# Reading the interface between a minibinder and a bacterial four-helix bundle

The target is a bacterial four-helix bundle protein: MAKDPSRGEFRKRLYFFTLKLIEFIDQLPKDNVSQRIGDELFGSGTSVISSYIEASAATSTKEINIHTIASLKYANECKLWLALVRDSKRAKPEKVKWFLDELDDISKILADSIKK

The starting design is an 87-residue minibinder: MKIDKEKFFKRVKEKLKEEGINVEDEEKKLEELTDLFLRLTEALSKPNPDKKEIDELAEKLMDVLEEFPNIGIVAEILFKVYWEFRQ

In silico complex, binder last:
Amino acid sequence: MAKDPSRGEFRKRLYFFTLKLIEFIDQLPKDNVSQRIGDELFGSGTSVISSYIEASAATSTKEINIHTIASLKYANECKLWLALVRDSKRAKPEKVKWFLDELDDISKILADSIKK
Amino acid sequence: MKIDKEKFFKRVKEKLKEEGINVEDEEKKLEELTDLFLRLTEALSKPNPDKKEIDELAEKLMDVLEEFPNIGIVAEILFKVYWEFRQ
Repeated sequence: MAKDPSRGEFRKRLYFFTLKLIEFIDQLPKDNVSQRIGDELFGSGTSVISSYIEASAATSTKEINIHTIASLKYANECKLWLALVRDSKRAKPEKVKWFLDELDDISKILADSIKK
Repeated sequence: MKIDKEKFFKRVKEKLKEEGINVEDEEKKLEELTDLFLRLTEALSKPNPDKKEIDELAEKLMDVLEEFPNIGIVAEILFKVYWEFRQ
């Protein structure tokens, strides 16, 4: 199966997103609630790219969709935790906005790639 | 922050063993994988990232990563250990 150049660019986008998310989590306050939210952000955020990579390795449409749907689910969970960070005032709104905007784009791409 | 390549490699190897992924016959590939991962993170962190360098490192990283079983778990462990070192 030949590699799709747009898939390579999307994987790099997910890599960049993930590294920026880790940097963002490092900057959260050190209280217990912030640390708990950071753990959830880390888990959901890294699962976006790990699930997508698993989809890239899959050979059947059914398996590709299963992992792509999982990646989309984690992207939506990540949005929820980021909204909680914003609404609880644990990070500057403009920093959170960047991640939410990026996840909107990521979610749309993932949703569009699910085959019926 | 600069991460010690050998410590990173050893910690990734430990985590893979904990997950039941045997990499003893693949140590050279794992060392290459962890080196490429760290080089990519450094390239992405530069003030003016070089797109050619990033594209080359990303392609090499994915080529090596695809040679491992449980590719999603391996990728996840790379990020988990990377986060440990940044704490």

The site is a helical face of the target, with Y15, F16, L19 and I22 along one side and F42, T46, I49, I53 and A57 along the other. Charged target residues, including E9, R11, K12, D26 and E54, border this largely hydrophobic surface, and the binder covers it with helices 2, 3 and 4.

Every structure and every effect on binding described here is computed, not measured. Each candidate is made from the incumbent, the best design so far, and compared with it. Swaps always refer to binder residues.

## 1. F79→M + Q87→N

With F79→M + Q87→N, predicted binding is far weaker. In the incumbent, F79 on binder helix 4 lies among target Y15, T18, L19, I22, T46 and I49, while the terminal Q87 hydrogen-bonds to target D26. The candidate has no reliable pose to inspect. A flexible methionine may fill the ring's space poorly, but the shorter amide at 87 could also contribute.

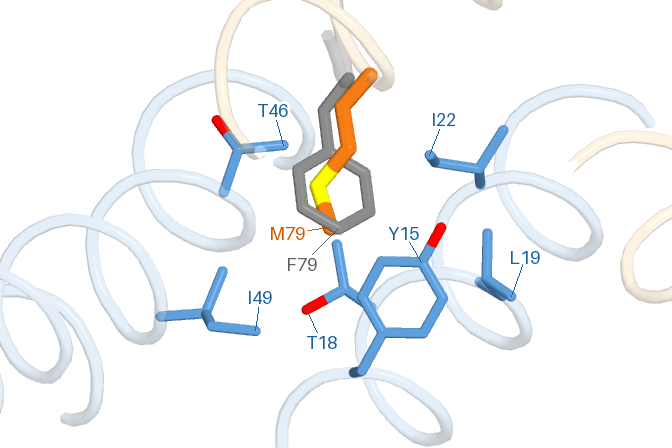
The F79→M swap, with the old side chain in gray, the new one in orange, and target Y15, T18, L19, I22, T46 and I49 in blue. Throughout, dashed lines are the polar contacts of just the one model drawn; the discussion ignores those that don't recur across predictions.

## 2. D55→Y

D55→Y makes a much poorer predicted binder. The aspartate on helix 3 sits near the like charge of target E9, but it also rests against target K12 and forms a salt bridge with it. With tyrosine, the complex cannot be placed with confidence. The lost charge pair, the added bulk, or both probably outweigh any relief from repulsion.

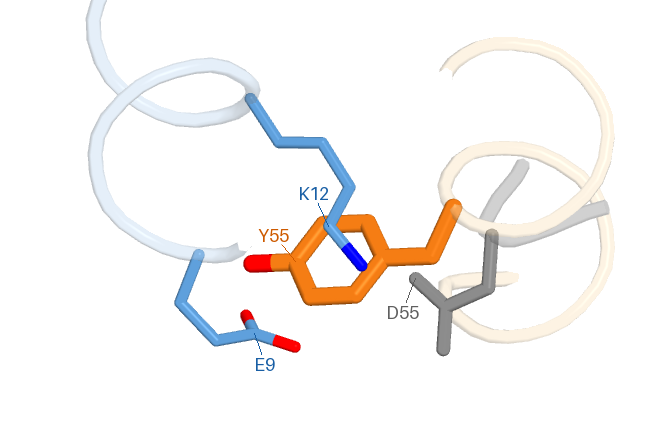
D55→Y, laid onto the earlier design's pose, beside target E9 and K12.

## 3. A75→K

A75→K brings a large predicted loss. The alanine on helix 4 only grazes target I53, and the lysine version yields no dependable pose. A light contact need not mean spare room: a long, charged side chain here would plausibly be crowded against a hydrophobic surface.

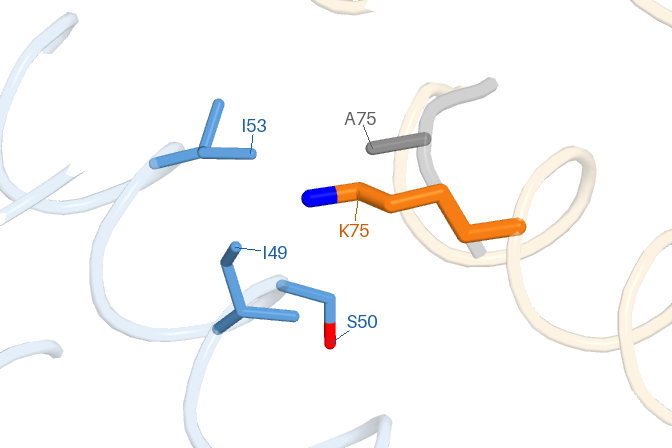
A75→K with target I49, S50 and I53.

## 4. I71→T + Y82→A

Predicted binding falls sharply with I71→T + Y82→A. Near opposite ends of binder helix 4, I71 leans on target I53 and A57, and Y82 on target L19. Both swaps remove nonpolar surface, which may loosen the helix's hold. With no trustworthy structure and neither swap tested alone, the blame cannot be divided.

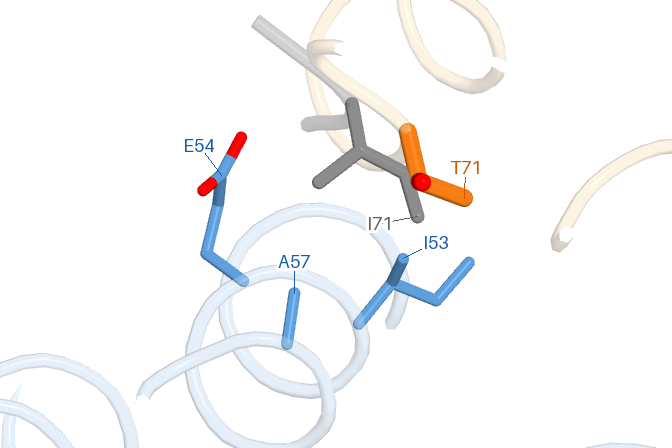
I71→T near target I53, E54 and A57.

## 5. F37→I + K80→D

The candidate carrying F37→I + K80→D is a far poorer predicted binder, and its placement is uncertain. Binder F37 on helix 2 has no persistent target contact at this stage, while K80 on helix 4 lies against target F42. Aspartate would replace lysine's long aliphatic stem with a carboxylate close to that ring, and isoleucine might disturb the binder's own packing. Either could be responsible.

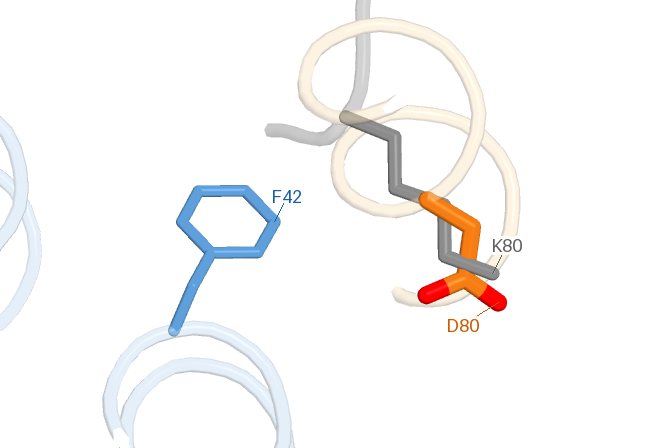
K80→D beside target F42.

## 6. N70→Q

N70→Q leaves predicted binding essentially unchanged. The loop asparagine has no regular partner on the target, and glutamine, a methylene longer, merely brushes target E54. So light a touch seems to add little, and the starting design remains the incumbent.

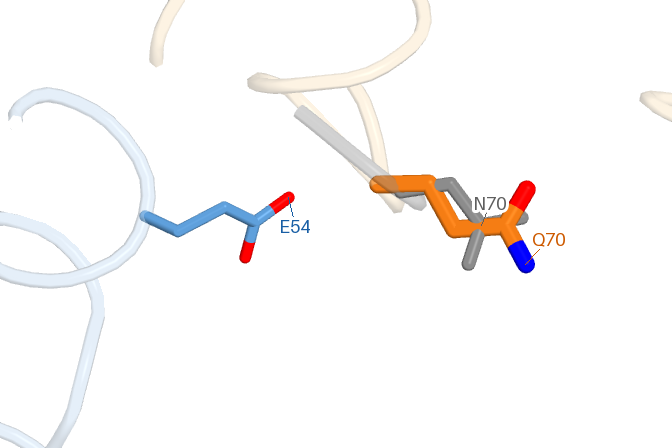
N70→Q and target E54.

## 7. T41→S

T41→S gives a predicted gain. Threonine on helix 2 sits against target L19; serine keeps that contact and adds a hydrogen bond to target Y15. Removing the methyl group may free the hydroxyl to turn toward the tyrosine. Binder F79 loses its contact with target L19, evidently a tolerable cost. This candidate becomes the incumbent, and S41 is carried forward.

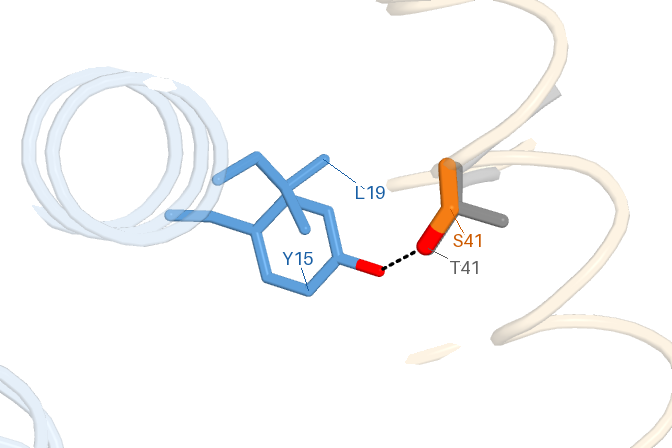
T41→S with target Y15 and L19.

## 8. F37→Y

With F37→Y, predicted binding is much weaker. In the new incumbent, binder F37 lies against target Y15 and hydrogen-bonds to it through the backbone. Tyrosine adds only a hydroxyl, yet no convincing pose emerges. The ring may occupy a snug, nonpolar space with neither room nor a partner for that group.

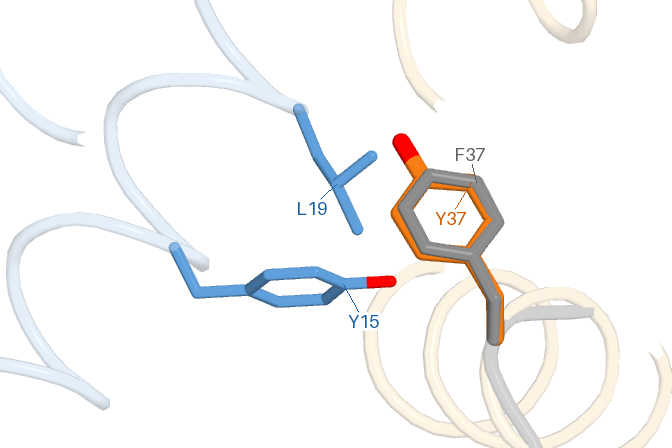
F37→Y, superimposed on the earlier design's pose, with target Y15 and L19.

## 9. D55→L + R86→H

A large predicted loss follows D55→L + R86→H. The incumbent has salt bridges at opposite edges of the site, from binder D55 to target K12 and from binder R86 to target D26. Leucine cannot make the first, and a shorter, mostly neutral histidine is ill suited to the second. The candidate's geometry is unresolved, though candidate 2 suggests that replacing D55 could be enough to explain the loss.

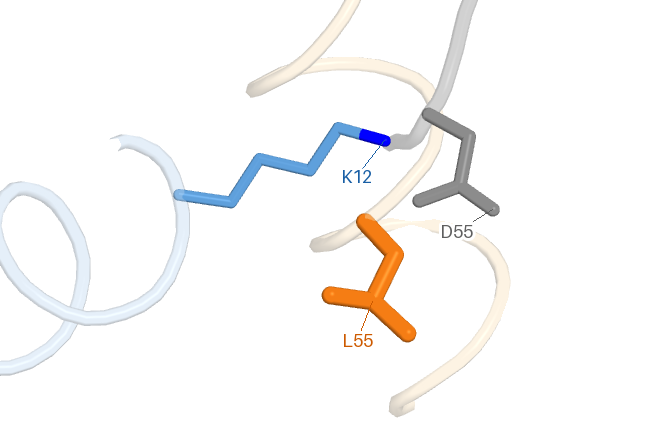
D55→L next to target K12.

## 10. L65→H

L65→H is about as good a predicted binder as the incumbent. Histidine on helix 3 preserves leucine's contact with target I53 and adds hydrogen bonds to target R11 and Y15, but binder F37 stops packing against Y15. That loss, together with the cost of stripping water from a polar ring, may cancel the new bonds. Leucine stays.

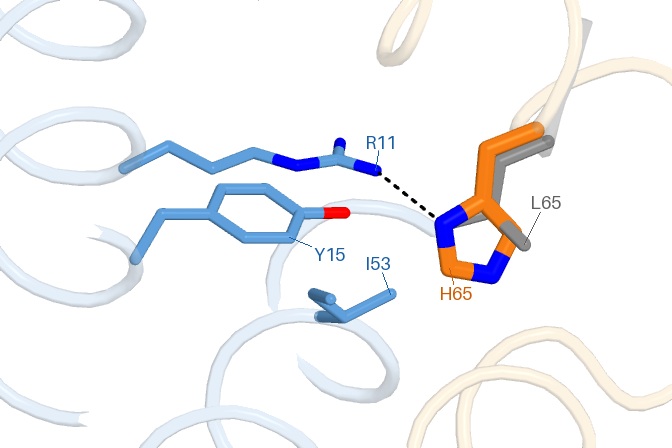
L65→H among target R11, Y15 and I53.

## 11. L40→M + R86→E

Predicted binding is weaker with L40→M + R86→E. Methionine on helix 2 meets target Y15 just as leucine does. At the end of helix 4, however, glutamate gives up arginine's salt bridge and hardly touches target D26, whose charge it now shares. The contacts point toward position 86, although the paired swaps cannot establish that.

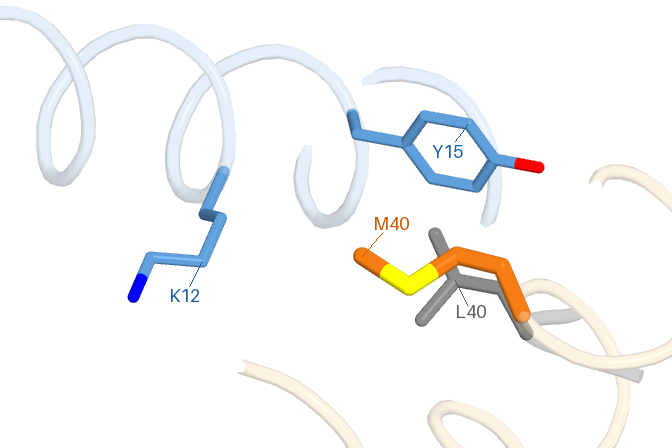
L40→M with target K12 and Y15.

## 12. A58→F

A58→F makes a far better predicted binder. Alanine on helix 3 reaches only target K12, whereas phenylalanine spreads across target R11, K12 and Y15. Arginine and lysine have long nonpolar stems, and these, with the tyrosine ring, probably offer a good bed for an aromatic group. Binder I71 also gains contact with target E54. The new incumbent carries F58 alongside S41.

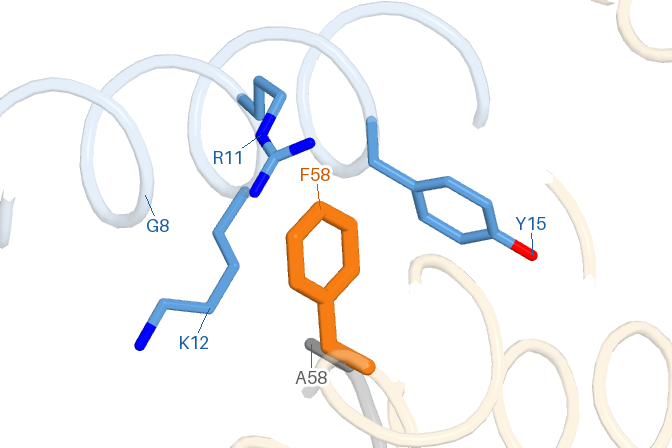
A58→F with target G8, R11, K12 and Y15.

## 13. F37→R

F37→R produces a large predicted loss. Arginine hydrogen-bonds to target Y15 but lacks phenylalanine's packing against it. The disturbance runs along helix 2: binder S41 loses its hydrogen bond to Y15, and binder L44 comes away from target Y15 and L19. A new contact between binder I54 and target F16 does not compensate. Taken with the tyrosine result, this suggests that a wholly nonpolar ring helps seat the helix.

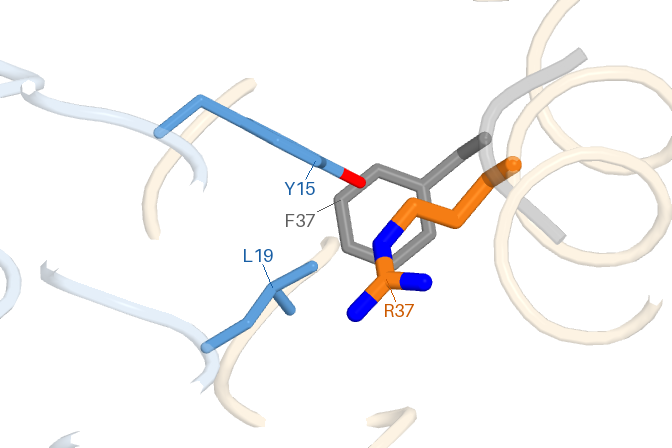
F37→R beside target Y15 and L19.

## 14. R86→N

R86→N is a poorer predicted binder. The short, neutral asparagine scarcely reaches target D26, and the salt bridge is gone. This swap isolates position 86, and it agrees with the histidine and glutamate candidates in suggesting that this edge of the site prefers a long, positive side chain.

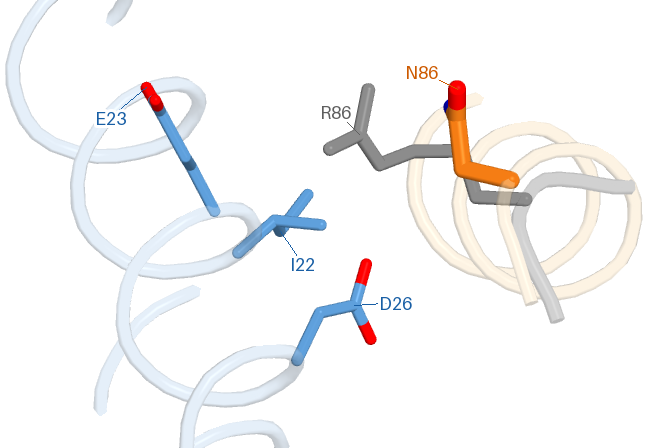
R86→N near target I22, E23 and D26.

## 15. D63→G

D63→G makes no appreciable difference to predicted binding. This helix 3 aspartate pairs with target K3 in the starting design, but it has no lasting target contact in the incumbent, and neither does glycine. There seems to be little at the interface to lose, and the swap is not kept.

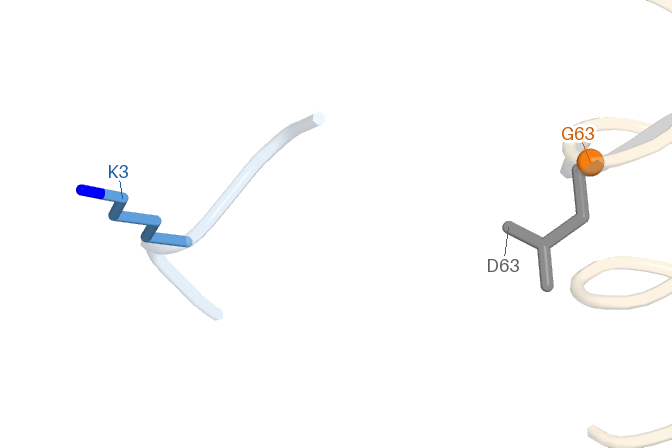
D63→G and target K3.

## 16. S45→M + F58→N

With S45→M + F58→N, predicted binding is stronger. Serine on helix 2 makes no consistent target contact, while methionine extends over target F16, L19 and K20. Asparagine at 58 keeps target K12 but surrenders the ring's contacts with R11 and Y15. Elsewhere, binder I54 now meets target K12, and binder Y82 meets target I22.

The new hydrophobic coverage plausibly outweighs the lost ring, but neither swap is tested alone, so this does not show that asparagine is preferable to phenylalanine. Both swaps pass into the incumbent.

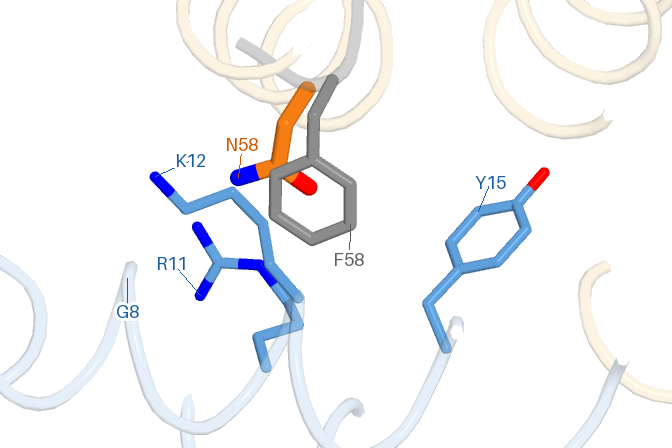
F58→N with target G8, R11, K12 and Y15.

## 17. W83→K

Predicted binding holds about level with W83→K. Tryptophan on helix 4 lies against target I22, I25 and F42 and hydrogen-bonds to target D26. Lysine covers the same hydrophobic residues and forms a salt bridge with D26, so its stem and charged tip apparently fill both roles. Binder N58 also gains a hydrogen bond to target R11, and binder F79 picks up target L19 and I22. The contacts do not explain why these additions bring no gain. W83 stays.

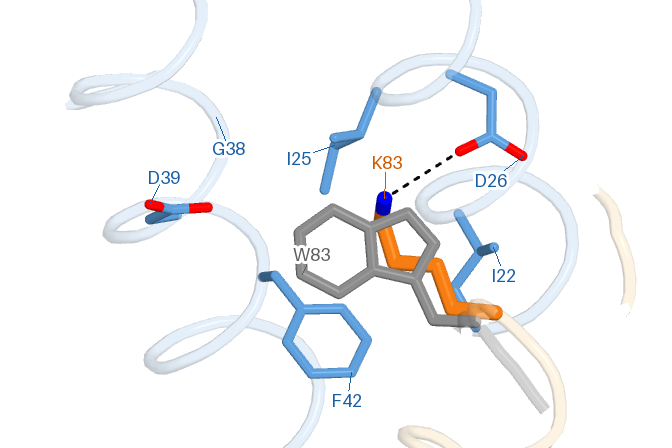
W83→K among target I22, I25, D26, G38, D39 and F42.

## 18. E66→F

E66→F brings neither a predicted gain nor a clear loss. Glutamate on helix 3 has no stable target partner; phenylalanine reaches target S56, and binder F79 regains target L19. A small polar residue at the rim probably offers the ring little surface to bury. The incumbent is retained.

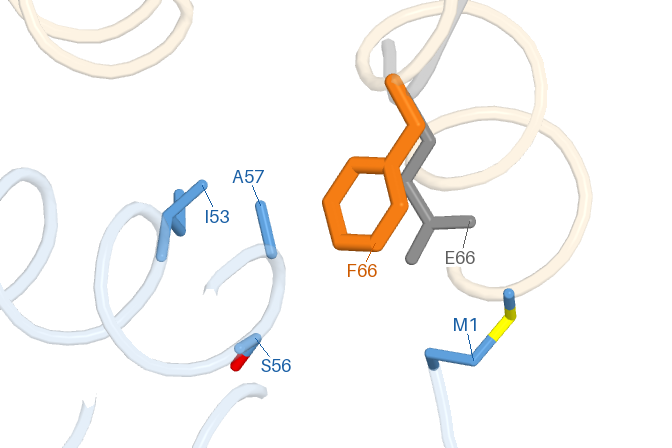
E66→F with target M1, I53, S56 and A57.

## The resulting design

The best design overall is candidate 16: MKIDKEKFFKRVKEKLKEEGINVEDEEKKLEELTDLFLRLSEALMKPNPDKKEIDELNEKLMDVLEEFPNIGIVAEILFKVYWEFRQ

It differs from the start by T41→S + S45→M + A58→N. It is a far better predicted binder than the starting design, and its interface is modelled with confidence.

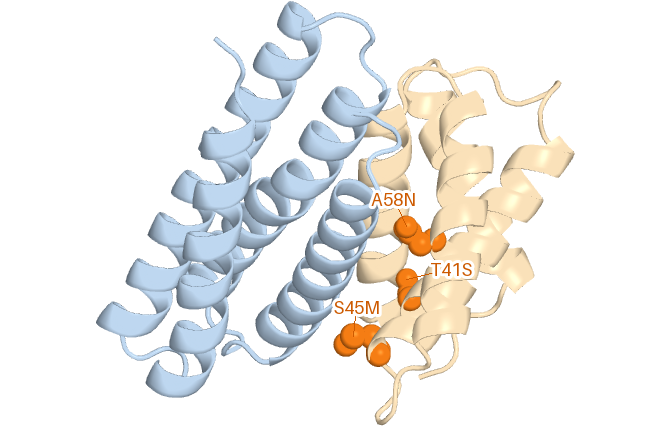
The whole final complex, with the target in pale blue, the binder in pale orange, and the side chains that differ from the start as orange spheres.

## What this target wants from a binder

The predictions favor close, mostly nonpolar packing around target Y15, F16 and L19. Binder helix 2 supplies it through F37, L40, L44 and M45, helped by L61 on helix 3, with a small hydroxyl at 41 to hydrogen-bond to Y15. At binder position 58, phenylalanine is strongly favored over alanine, while asparagine is supported only in company with M45.

Binder helix 4 covers the rest of the hydrophobic face with I71, F79, the stem of K80, and Y82, although the evidence for keeping each comes from paired swaps. Position 83 accepts tryptophan or lysine, both offering a nonpolar body and a donor for target D26. At the edges, the predictions favor complementary charges: aspartate at 55 for target K12 and arginine at 86 for target D26.

The computed results argue against a polar or charged tip at binder position 37, a long charged residue in place of A75, and giving up either the D55 or the R86 salt bridge. The swaps tried at 63, 65, 66 and 70 change little, even where they add contacts. The predictions instead reward a closer fit around target Y15 and L19 that leaves those flanking charge pairs intact.